The target is TsaE, the bacterial tRNA (adenosine(37)-N6)-threonylcarbamoyltransferase complex ATPase subunit type 1.

Target sequence: MIIKANLDNLDLVVNEFGDNGIYLLQGDLASGKTTLVNKIANKKLNQKAISPTFSVLNTYKNDTNTIYHYDIYQKGTKVFIENGLFENLFNDGLHLIEWADDDFIKILEQFALEYKIVKISTNNEGRLYEFS

Starting antibody Fv, with the heavy chain (HC) and light chain (LC) each numbered sequentially: VH: DVQLQESGPSLVKPSQTLSLTCSVTGDYNNYDFWSWIRKFPGNRLEYMGFVFIENVSTYNPSLKSRISITRDTSKNQYYLDLNSVTTEDTATYYCANLVKGYWGQGTLVTVSA VL: DIVLTQSPATLSVTPGNSVSLSCRASQSVGNRLHWYQQKSHESPRLLIKYASQQISGIPSRFSGSGSGTDFTLSINSVETEDFGMYFCQQARSLIPTFGGGTKLEIK

Structure prediction before any mutation:
Amino acid sequence: MIIKANLDNLDLVVNEFGDNGIYLLQGDLASGKTTLVNKIANKKLNQKAISPTFSVLNTYKNDTNTIYHYDIYQKGTKVFIENGLFENLFNDGLHLIEWADDDFIKILEQFALEYKIVKISTNNEGRLYEFS
Amino acid sequence: DVQLQESGPSLVKPSQTLSLTCSVTGDYNNYDFWSWIRKFPGNRLEYMGFVFIENVSTYNPSLKSRISITRDTSKNQYYLDLNSVTTEDTATYYCANLVKGYWGQGTLVTVSA
Amino acid sequence: DIVLTQSPATLSVTPGNSVSLSCRASQSVGNRLHWYQQKSHESPRLLIKYASQQISGIPSRFSGSGSGTDFTLSINSVETEDFGMYFCQQARSLIPTFGGGTKLEIK
Repeated sequence: MIIKANLDNLDLVVNEFGDNGIYLLQGDLASGKTTLVNKIANKKLNQKAISPTFSVLNTYKNDTNTIYHYDIYQKGTKVFIENGLFENLFNDGLHLIEWADDDFIKILEQFALEYKIVKISTNNEGRLYEFS
Repeated sequence: DVQLQESGPSLVKPSQTLSLTCSVTGDYNNYDFWSWIRKFPGNRLEYMGFVFIENVSTYNPSLKSRISITRDTSKNQYYLDLNSVTTEDTATYYCANLVKGYWGQGTLVTVSA
Repeated sequence: DIVLTQSPATLSVTPGNSVSLSCRASQSVGNRLHWYQQKSHESPRLLIKYASQQISGIPSRFSGSGSGTDFTLSINSVETEDFGMYFCQQARSLIPTFGGGTKLEIK
């Protein structure tokens, strides 16, 4: 499924995210991954998301929903596991992972954790969001 | 297919370290997680922990101070060390991959004075 | 820790009859519940994954149902080869736990 959107109609993309599940956000630097997470957090929780530039995980929560926002760019999958963060993926909630690598995906598959990939790309007309 | 085989002593004295080896043969993936599980007399199963690539391991908190699980990728072997054993550690020990459903034959270890 | 309670502890059945084995979780595990069979002097064998998903090579007389906290393994028309121990296992947490087992024996 492919959705074309910009900032004005990004809710079209946000509405495709469930309240639970693991979503791997793929795209180049400045592709809008953190912007999308912020929009999701605002829509589902009425909260602002902050880039986890120096943290690996930020958690956003209200009475009914939890969003876990991960950025593993700097530390990678091995350090993620060594720090005990992989256990967090087993909690209920919406897990949004920026910069998951192939090792991360292989580990999800080894534990039979279901995930979806959201590829974010740009063209002359805006951004494309491909859900797979 | 994958074959798992546990090896090690069948009798260990209290306060000693229990050391077991799991040998893996067949068509396996280096990204597989290899686990140790034990079955006590009375059929209770306890998951002990697993090892991933480069000896990154996770353990059952009930055992964390006493357990070490490591691997030697060049030999396709996985190791369990359980320190300071007591008679309560008497069990059949299995190496396994629970996600893929592979289990070794199991090896009975008795802890007795 | 998530506690799995299996009942009954022992189930006696005449071959040809059908049975149901129960596994109850102390908190919701969604569909992340697996079933194993272990016969005497054998290692456990995976029968059902994710509450109801069948495994290639496992007879179709084994089926699973349930979600959340209540799960059932059904065996239609029990055969003599089915006698042994049956365990449930939750995969909701990183460190899984197992039920205490149900012994299926000939009546």

All structures and outcomes below are computed predictions, plausible but untested by experiment.

## Trial 1

Problem: The starting design receives two substitutions, F to E at HC position 52 (CDR-H2) and R to L at LC position 92 (CDR-L3). How does it fare?

Solution: The variant is a much poorer predicted binder, and no reliable pose emerges for it. In the starting design, HC F52 rests against target I81 and I107, while LC R92 hydrogen bonds to the target's F90 backbone, touches N91 and forms a salt bridge with D92. Placing a charge on a hydrophobic patch and removing a charge pair could each be costly, but this trial cannot separate them. The starting design remains the parent sequence.

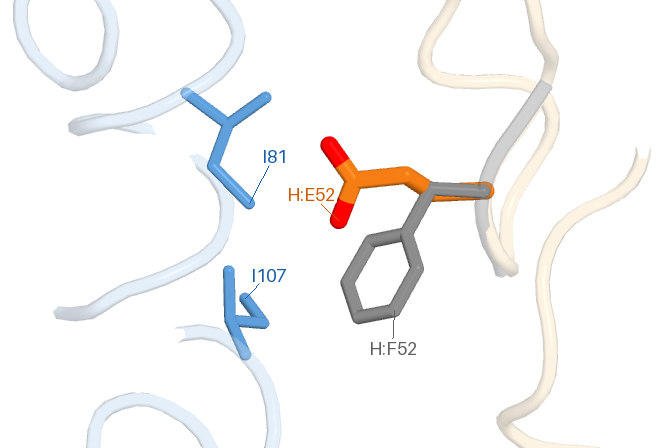
F to E at HC position 52 near target I81 and I107, with the variant laid onto the parent's pose, the old side chain in gray, the new in orange and target residues in blue. These views use one predicted model apiece and draw its polar contacts as dashes; some don't hold up in repeat predictions, and the text doesn't count them.

## Trial 2

Problem: What follows from S to R at LC position 93, in CDR-L3?

Solution: Predicted affinity rises sharply. Serine only grazes target F90, whereas arginine lies against it and hydrogen bonds to both its backbone and N91. The long side chain probably suits this junction of helix and loop because it offers a nonpolar stem and a hydrogen-bonding tip. Elsewhere, HC Y31 gains contact with target Q110, HC F52 meets target F86, and LC R32 bonds to the target's F111 backbone, although LC R92 loses touch with N91. This variant becomes the parent sequence.

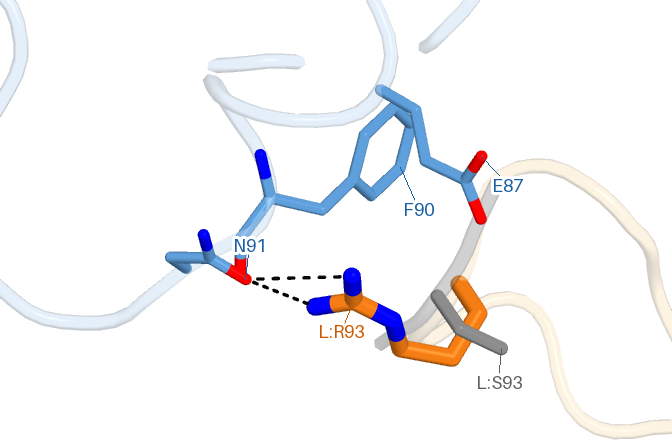
S to R at LC position 93, with target E87, F90 and N91.

## Trial 3

Problem: What is the combined effect of I to L at HC position 53 (CDR-H2) and V to K at HC position 99 (CDR-H3)?

Solution: The predicted effect is positive. HC K99 settles against target Q110, which valine hardly reaches, while HC L53 makes less contact with target I107 than isoleucine does. HC F52 also loses contact with target F86 and F111, and HC E54 with target K78. Lysine's longer reach may outweigh these losses, but neither substitution can be credited separately. Both enter the parent sequence.

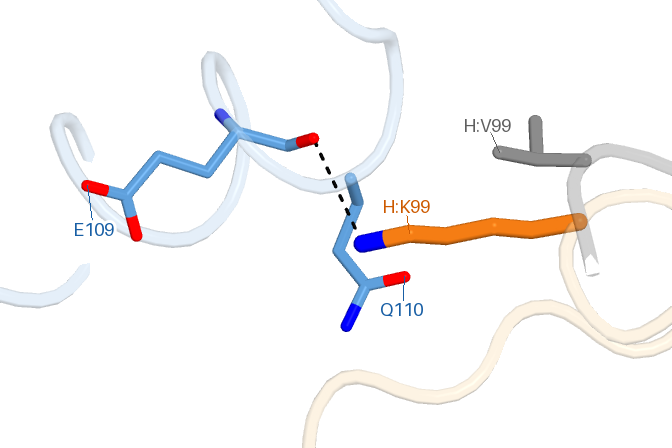
V to K at HC position 99, with target E109 and Q110.

## Trial 4

Problem: How does the design respond to F to I at HC position 52?

Solution: The substitution is predicted to stabilize the complex. Phenylalanine touches target I81 and I107; isoleucine keeps only I107, but neighboring HC L53 now packs against I107 too. A smaller side chain that is still hydrophobic may let the loop fit more closely against this helix. HC I52 is carried forward.

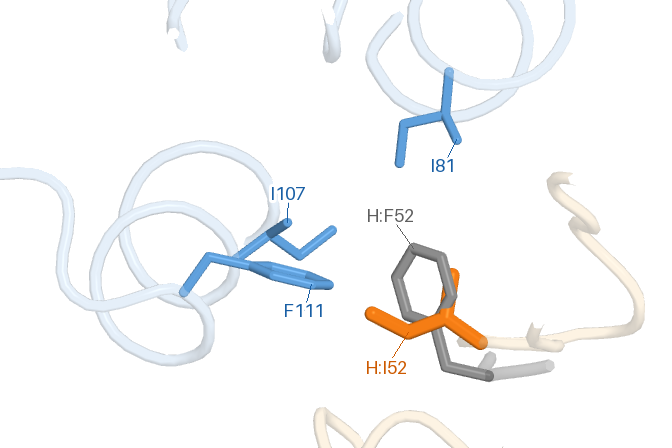
F to I at HC position 52, with target I81, I107 and F111.

## Trial 5

Problem: What does Y to D at HC position 31, in CDR-H1, do to predicted affinity?

Solution: Predicted affinity stays about level. Tyrosine hydrogen bonds to target D103 and lies along D103, K106 and Q110. Aspartate gives up D103 but forms a salt bridge with K106, and its backbone bonds to Q110. HC F33 and I52 also pick up contacts with target Q110, and HC L53 with target D103. The gains and losses appear to cancel, and the parent sequence keeps Y31.

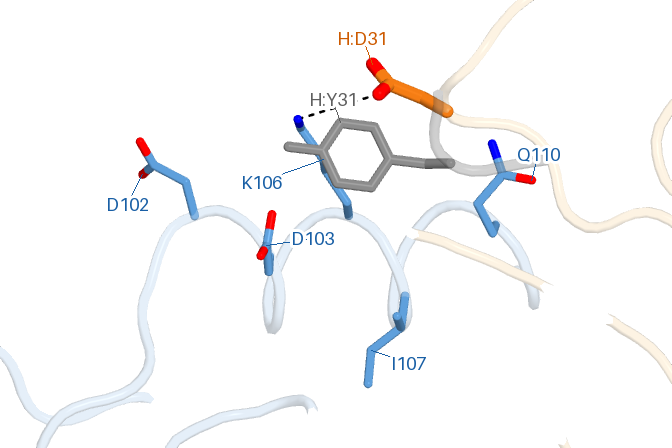
Y to D at HC position 31, with target D103, K106 and Q110.

## Trial 6

Problem: What happens with T to V at HC position 58, in CDR-H2?

Solution: The predicted effect is neutral. Both residues merely brush target I81. They are similar in shape, and exchanging a hydroxyl for a methyl probably matters little with so little contact. The parent sequence is unchanged.

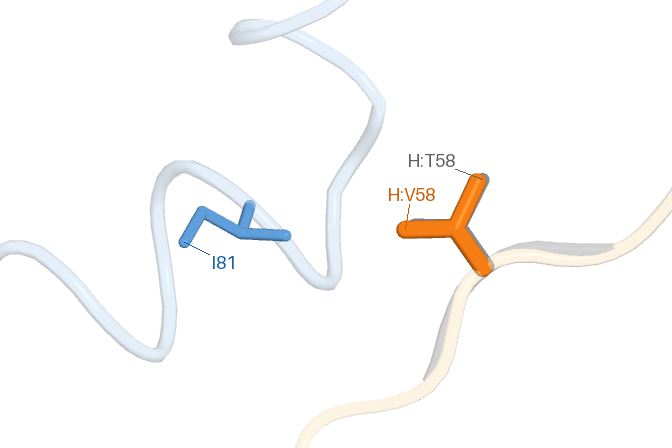
T to V at HC position 58, with target I81.

## Trial 7

Problem: N to S at HC position 29 (CDR-H1) is paired with R to P at LC position 92. What is the result?

Solution: The pair is predicted to destabilize the complex severely. At HC 29, only a faint contact with target Q110 disappears. At LC 92, proline scarcely touches target F90 and replaces neither arginine's bond to that residue's backbone nor its salt bridge with D92. LC R93 also loses its bond to the F90 backbone, though it gains packing against target E87. The contacts point toward the proline, without isolating it. Neither substitution is kept.

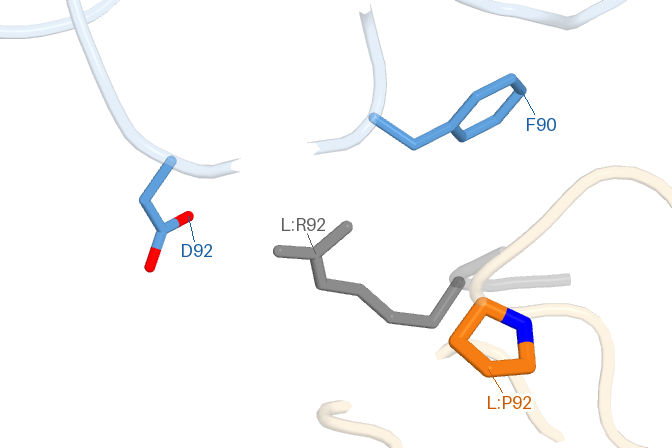
R to P at LC position 92, with target F90 and D92.

## Trial 8

Problem: How does Y to W at HC position 31 perform together with R to L at LC position 92?

Solution: Predicted affinity falls steeply. The variant cannot be placed on the target with confidence, so its contacts are unknown. Tryptophan lacks the hydroxyl that HC Y31 can offer target D103, and leucine cannot pair with target D92. This trial shares LC L92 with trial 1, which makes it a suspect, but the tryptophan may also contribute. The parent sequence stands.

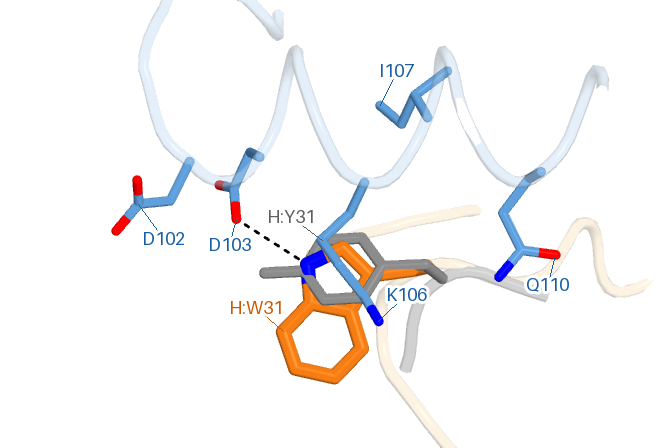
Y to W at HC position 31, with target D103, K106 and Q110.

## Trial 9

Problem: What is the effect of R to S at LC position 93 in the current parent sequence?

Solution: Restoring serine gives a far poorer predicted binder. In this parent sequence, LC R93 forms a salt bridge with target E87 in addition to engaging F90 and N91; serine retains only a glancing contact with E87. LC R92 also loses its salt bridge with target D92, LC L94 leaves target F86, and HC F50 leaves target F111. New packing of LC R32 and R92 against target F90 evidently does not compensate. Taken with trial 2, this suggests that R93 steadies the surrounding interface, and it is retained.

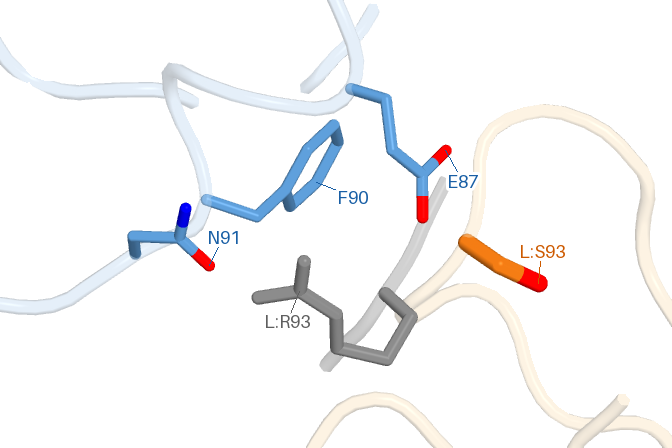
R to S at LC position 93, with target E87, F90 and N91.

## Trial 10

Problem: What comes of N to R at HC position 55, in CDR-H2?

Solution: The predicted effect is strongly negative. Asparagine lightly touches target E82, and arginine, despite a charge complementary to E82, makes no consistent target contact. HC I52 and L53 both lose target I107, HC Y31 shifts from target K106 to I81 and I107, and HC F50 gains target F86. The cost seems to come from this rearrangement, though the contacts do not show what triggers it. The parent sequence keeps N55.

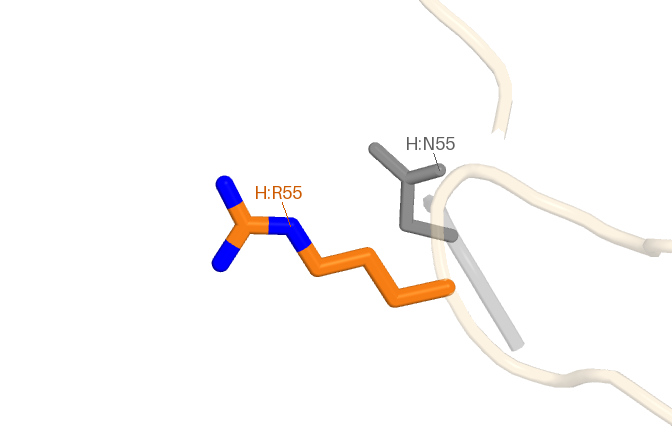
N to R at HC position 55, with the parent laid onto the variant's pose and no target residue close enough to draw.

## Trial 11

Problem: How does A to V at LC position 91, in CDR-L3, affect the complex?

Solution: Predicted stability is essentially unchanged. Like alanine, valine only skims target F90, so its extra bulk seems to find little to pack against. A new hydrogen bond from HC K99 to the target's E109 backbone brings no clear benefit. The substitution is not adopted.

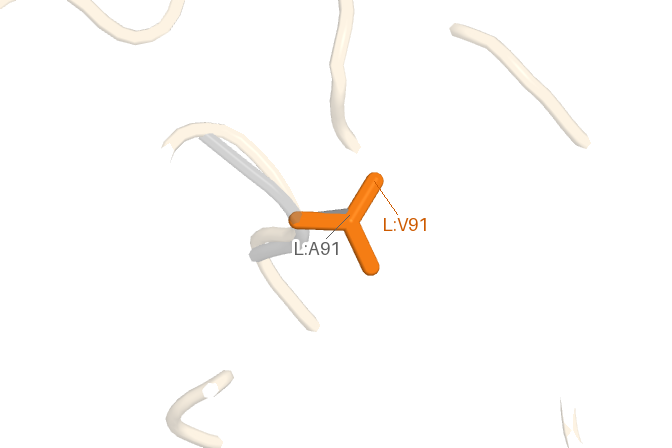
A to V at LC position 91, with no target residue close enough to draw.

## Trial 12

Problem: What does the structural prediction make of Y to R at HC position 31?

Solution: This variant is a poorer predicted binder. Arginine forms a salt bridge with target D103, but it also brings positive charge close to target K106 and loses tyrosine's packing against D103 and Q110. Repulsion and lost contact plausibly outweigh the new bridge. That reading fits trial 5, where aspartate pairs with K106, stays in touch with Q110 and is tolerated. Y31 stays in the parent sequence.

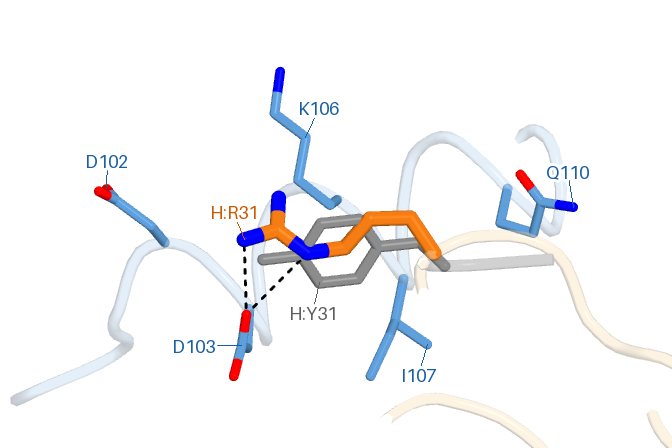
Y to R at HC position 31, with target D103, K106 and Q110.

## Trial 13

Problem: How does K to R at HC position 99 compare with the parent sequence?

Solution: The two are about equal as predicted binders. Arginine preserves lysine's packing against target Q110 and adds hydrogen bonds to the backbone of E109 and Q110. Such bonds may gain little if they simply replace bonds to water. Either long, basic side chain appears to serve, and K99 remains.

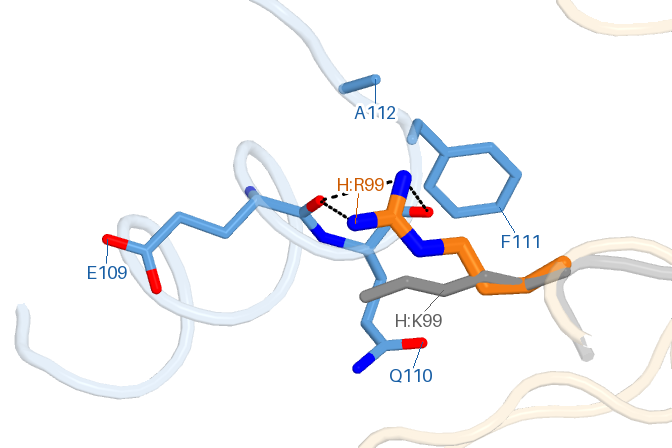
K to R at HC position 99, with target E109, Q110, F111 and A112.

## Trial 14

Problem: What happens when R to L at LC position 92 is made alone?

Solution: Predicted affinity drops a long way. Leucine makes only marginal contact with target F90, and both the hydrogen bond to the F90 backbone and the salt bridge with D92 vanish. LC R32 also loses its bond to the target's F111 backbone, while HC K99 gains one to the target's E109 backbone. This site appears to need arginine's charged, hydrogen-bonding tip. Its removal could explain much of the decline in trials 1, 7 and 8, leaving the effects of the accompanying substitutions unresolved. R92 is kept.

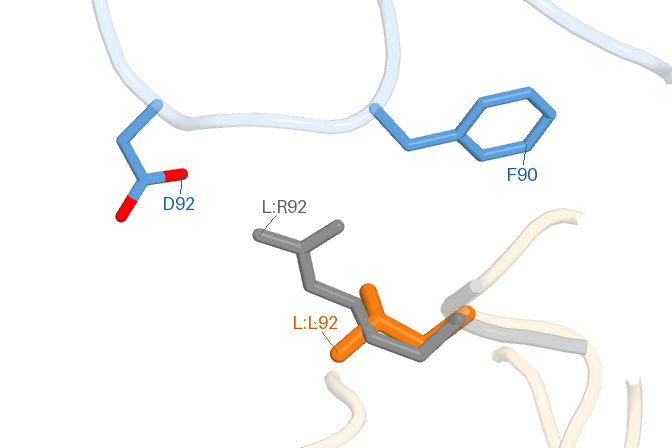
R to L at LC position 92, with target F90 and D92.

## Trial 15

Problem: What is the outcome of L to V at HC position 53?

Solution: The substitution is predicted to destabilize the complex. Leucine lies against target I107, whereas valine holds no lasting contact with the target. Valine, one carbon smaller, probably falls short of a surface that both leucine and the original isoleucine can reach. The parent sequence retains L53.

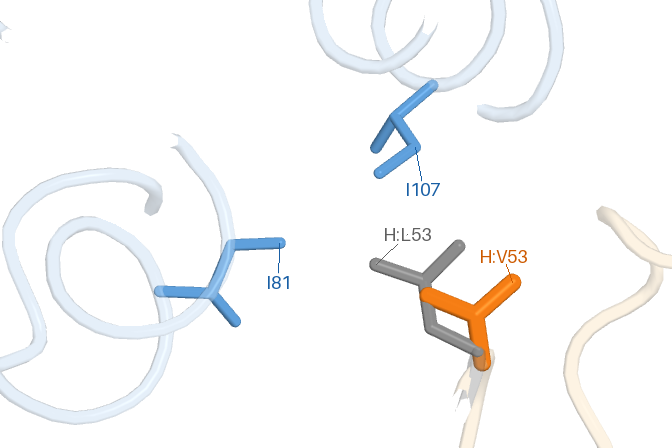
L to V at HC position 53, with target I81 and I107.

## Trial 16

Problem: Two CDR-H2 substitutions are combined, F to Y at HC position 50 and V to D at HC position 56. How does the variant fare?

Solution: It is a far weaker predicted binder, with no dependable pose. In the parent sequence, HC F50 sits against target F111, and HC V56 against target K78 and I81. Adding a hydroxyl and a carboxylate to these largely nonpolar contacts may bury groups that prefer water, even with K78 nearby as a possible partner for aspartate. Their separate effects are unknown, and neither is carried forward.

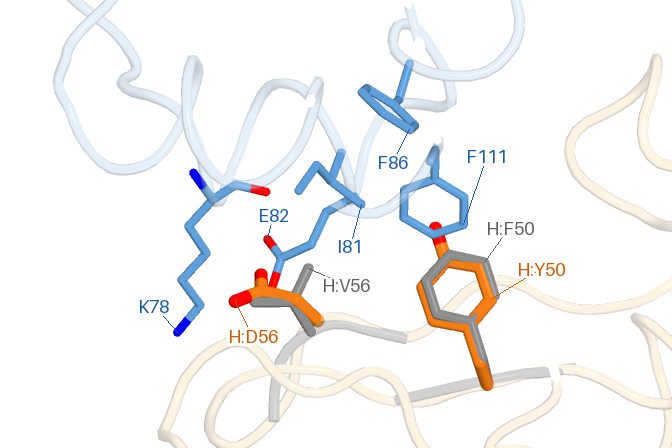
F to Y at HC position 50 and V to D at HC position 56, with the variant laid onto the parent's pose near target K78, I81, F86 and F111.

## The final design

The best design is the one from trial 4, a much better predicted binder than the start, with a confidently modelled interface. It carries F to I at HC position 52, I to L at HC position 53, V to K at HC position 99 and S to R at LC position 93.

Final sequence: VH: DVQLQESGPSLVKPSQTLSLTCSVTGDYNNYDFWSWIRKFPGNRLEYMGFVILENVSTYNPSLKSRISITRDTSKNQYYLDLNSVTTEDTATYYCANLKKGYWGQGTLVTVSA VL: DIVLTQSPATLSVTPGNSVSLSCRASQSVGNRLHWYQQKSHESPRLLIKYASQQISGIPSRFSGSGSGTDFTLSINSVETEDFGMYFCQQARRLIPTFGGGTKLEIK

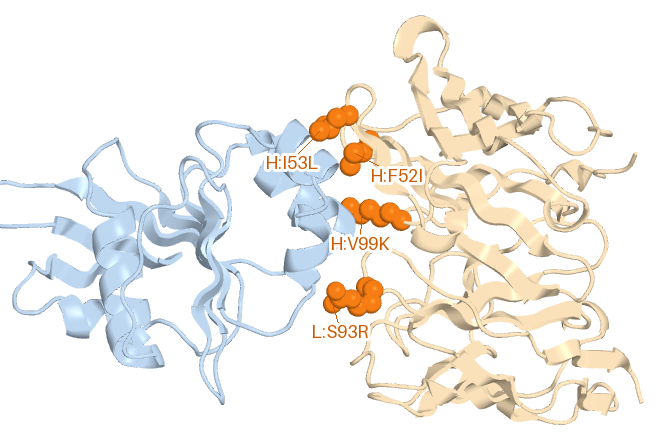
The whole final complex, with the target in pale blue, the binder in pale orange and the side chains that differ from the start as orange spheres.

## What the target wants from a binder

The predictions most clearly favor arginine at both LC 92 and LC 93, where the pair forms salt bridges with target D92 and E87 and hydrogen bonds to N91 and the F90 backbone. Leucine at 92 or serine at 93 carries a large predicted cost. Nearby, LC L94 covers target F86, E87, F90 and F111, and LC R32 bonds to the backbone of target F111 and A112, though neither position is varied here.

Against target I107, the predictions favor aliphatic side chains of suitable reach: isoleucine over phenylalanine at HC 52, and leucine over valine at HC 53. HC F33 and F50 meet target F111, and HC V56 meets target K78 and I81. Keeping this face nonpolar looks prudent, although the evidence against polar replacements comes only from paired substitutions.

Along the helix bearing target D103, K106 and Q110, tyrosine or aspartate suits HC 31, and lysine or arginine suits HC 99. The predictions argue against arginine at HC 31, beside target K106, and at HC 55, where it finds no partner. Small changes at the lightly touching HC 58 and LC 91 offer no predicted gain.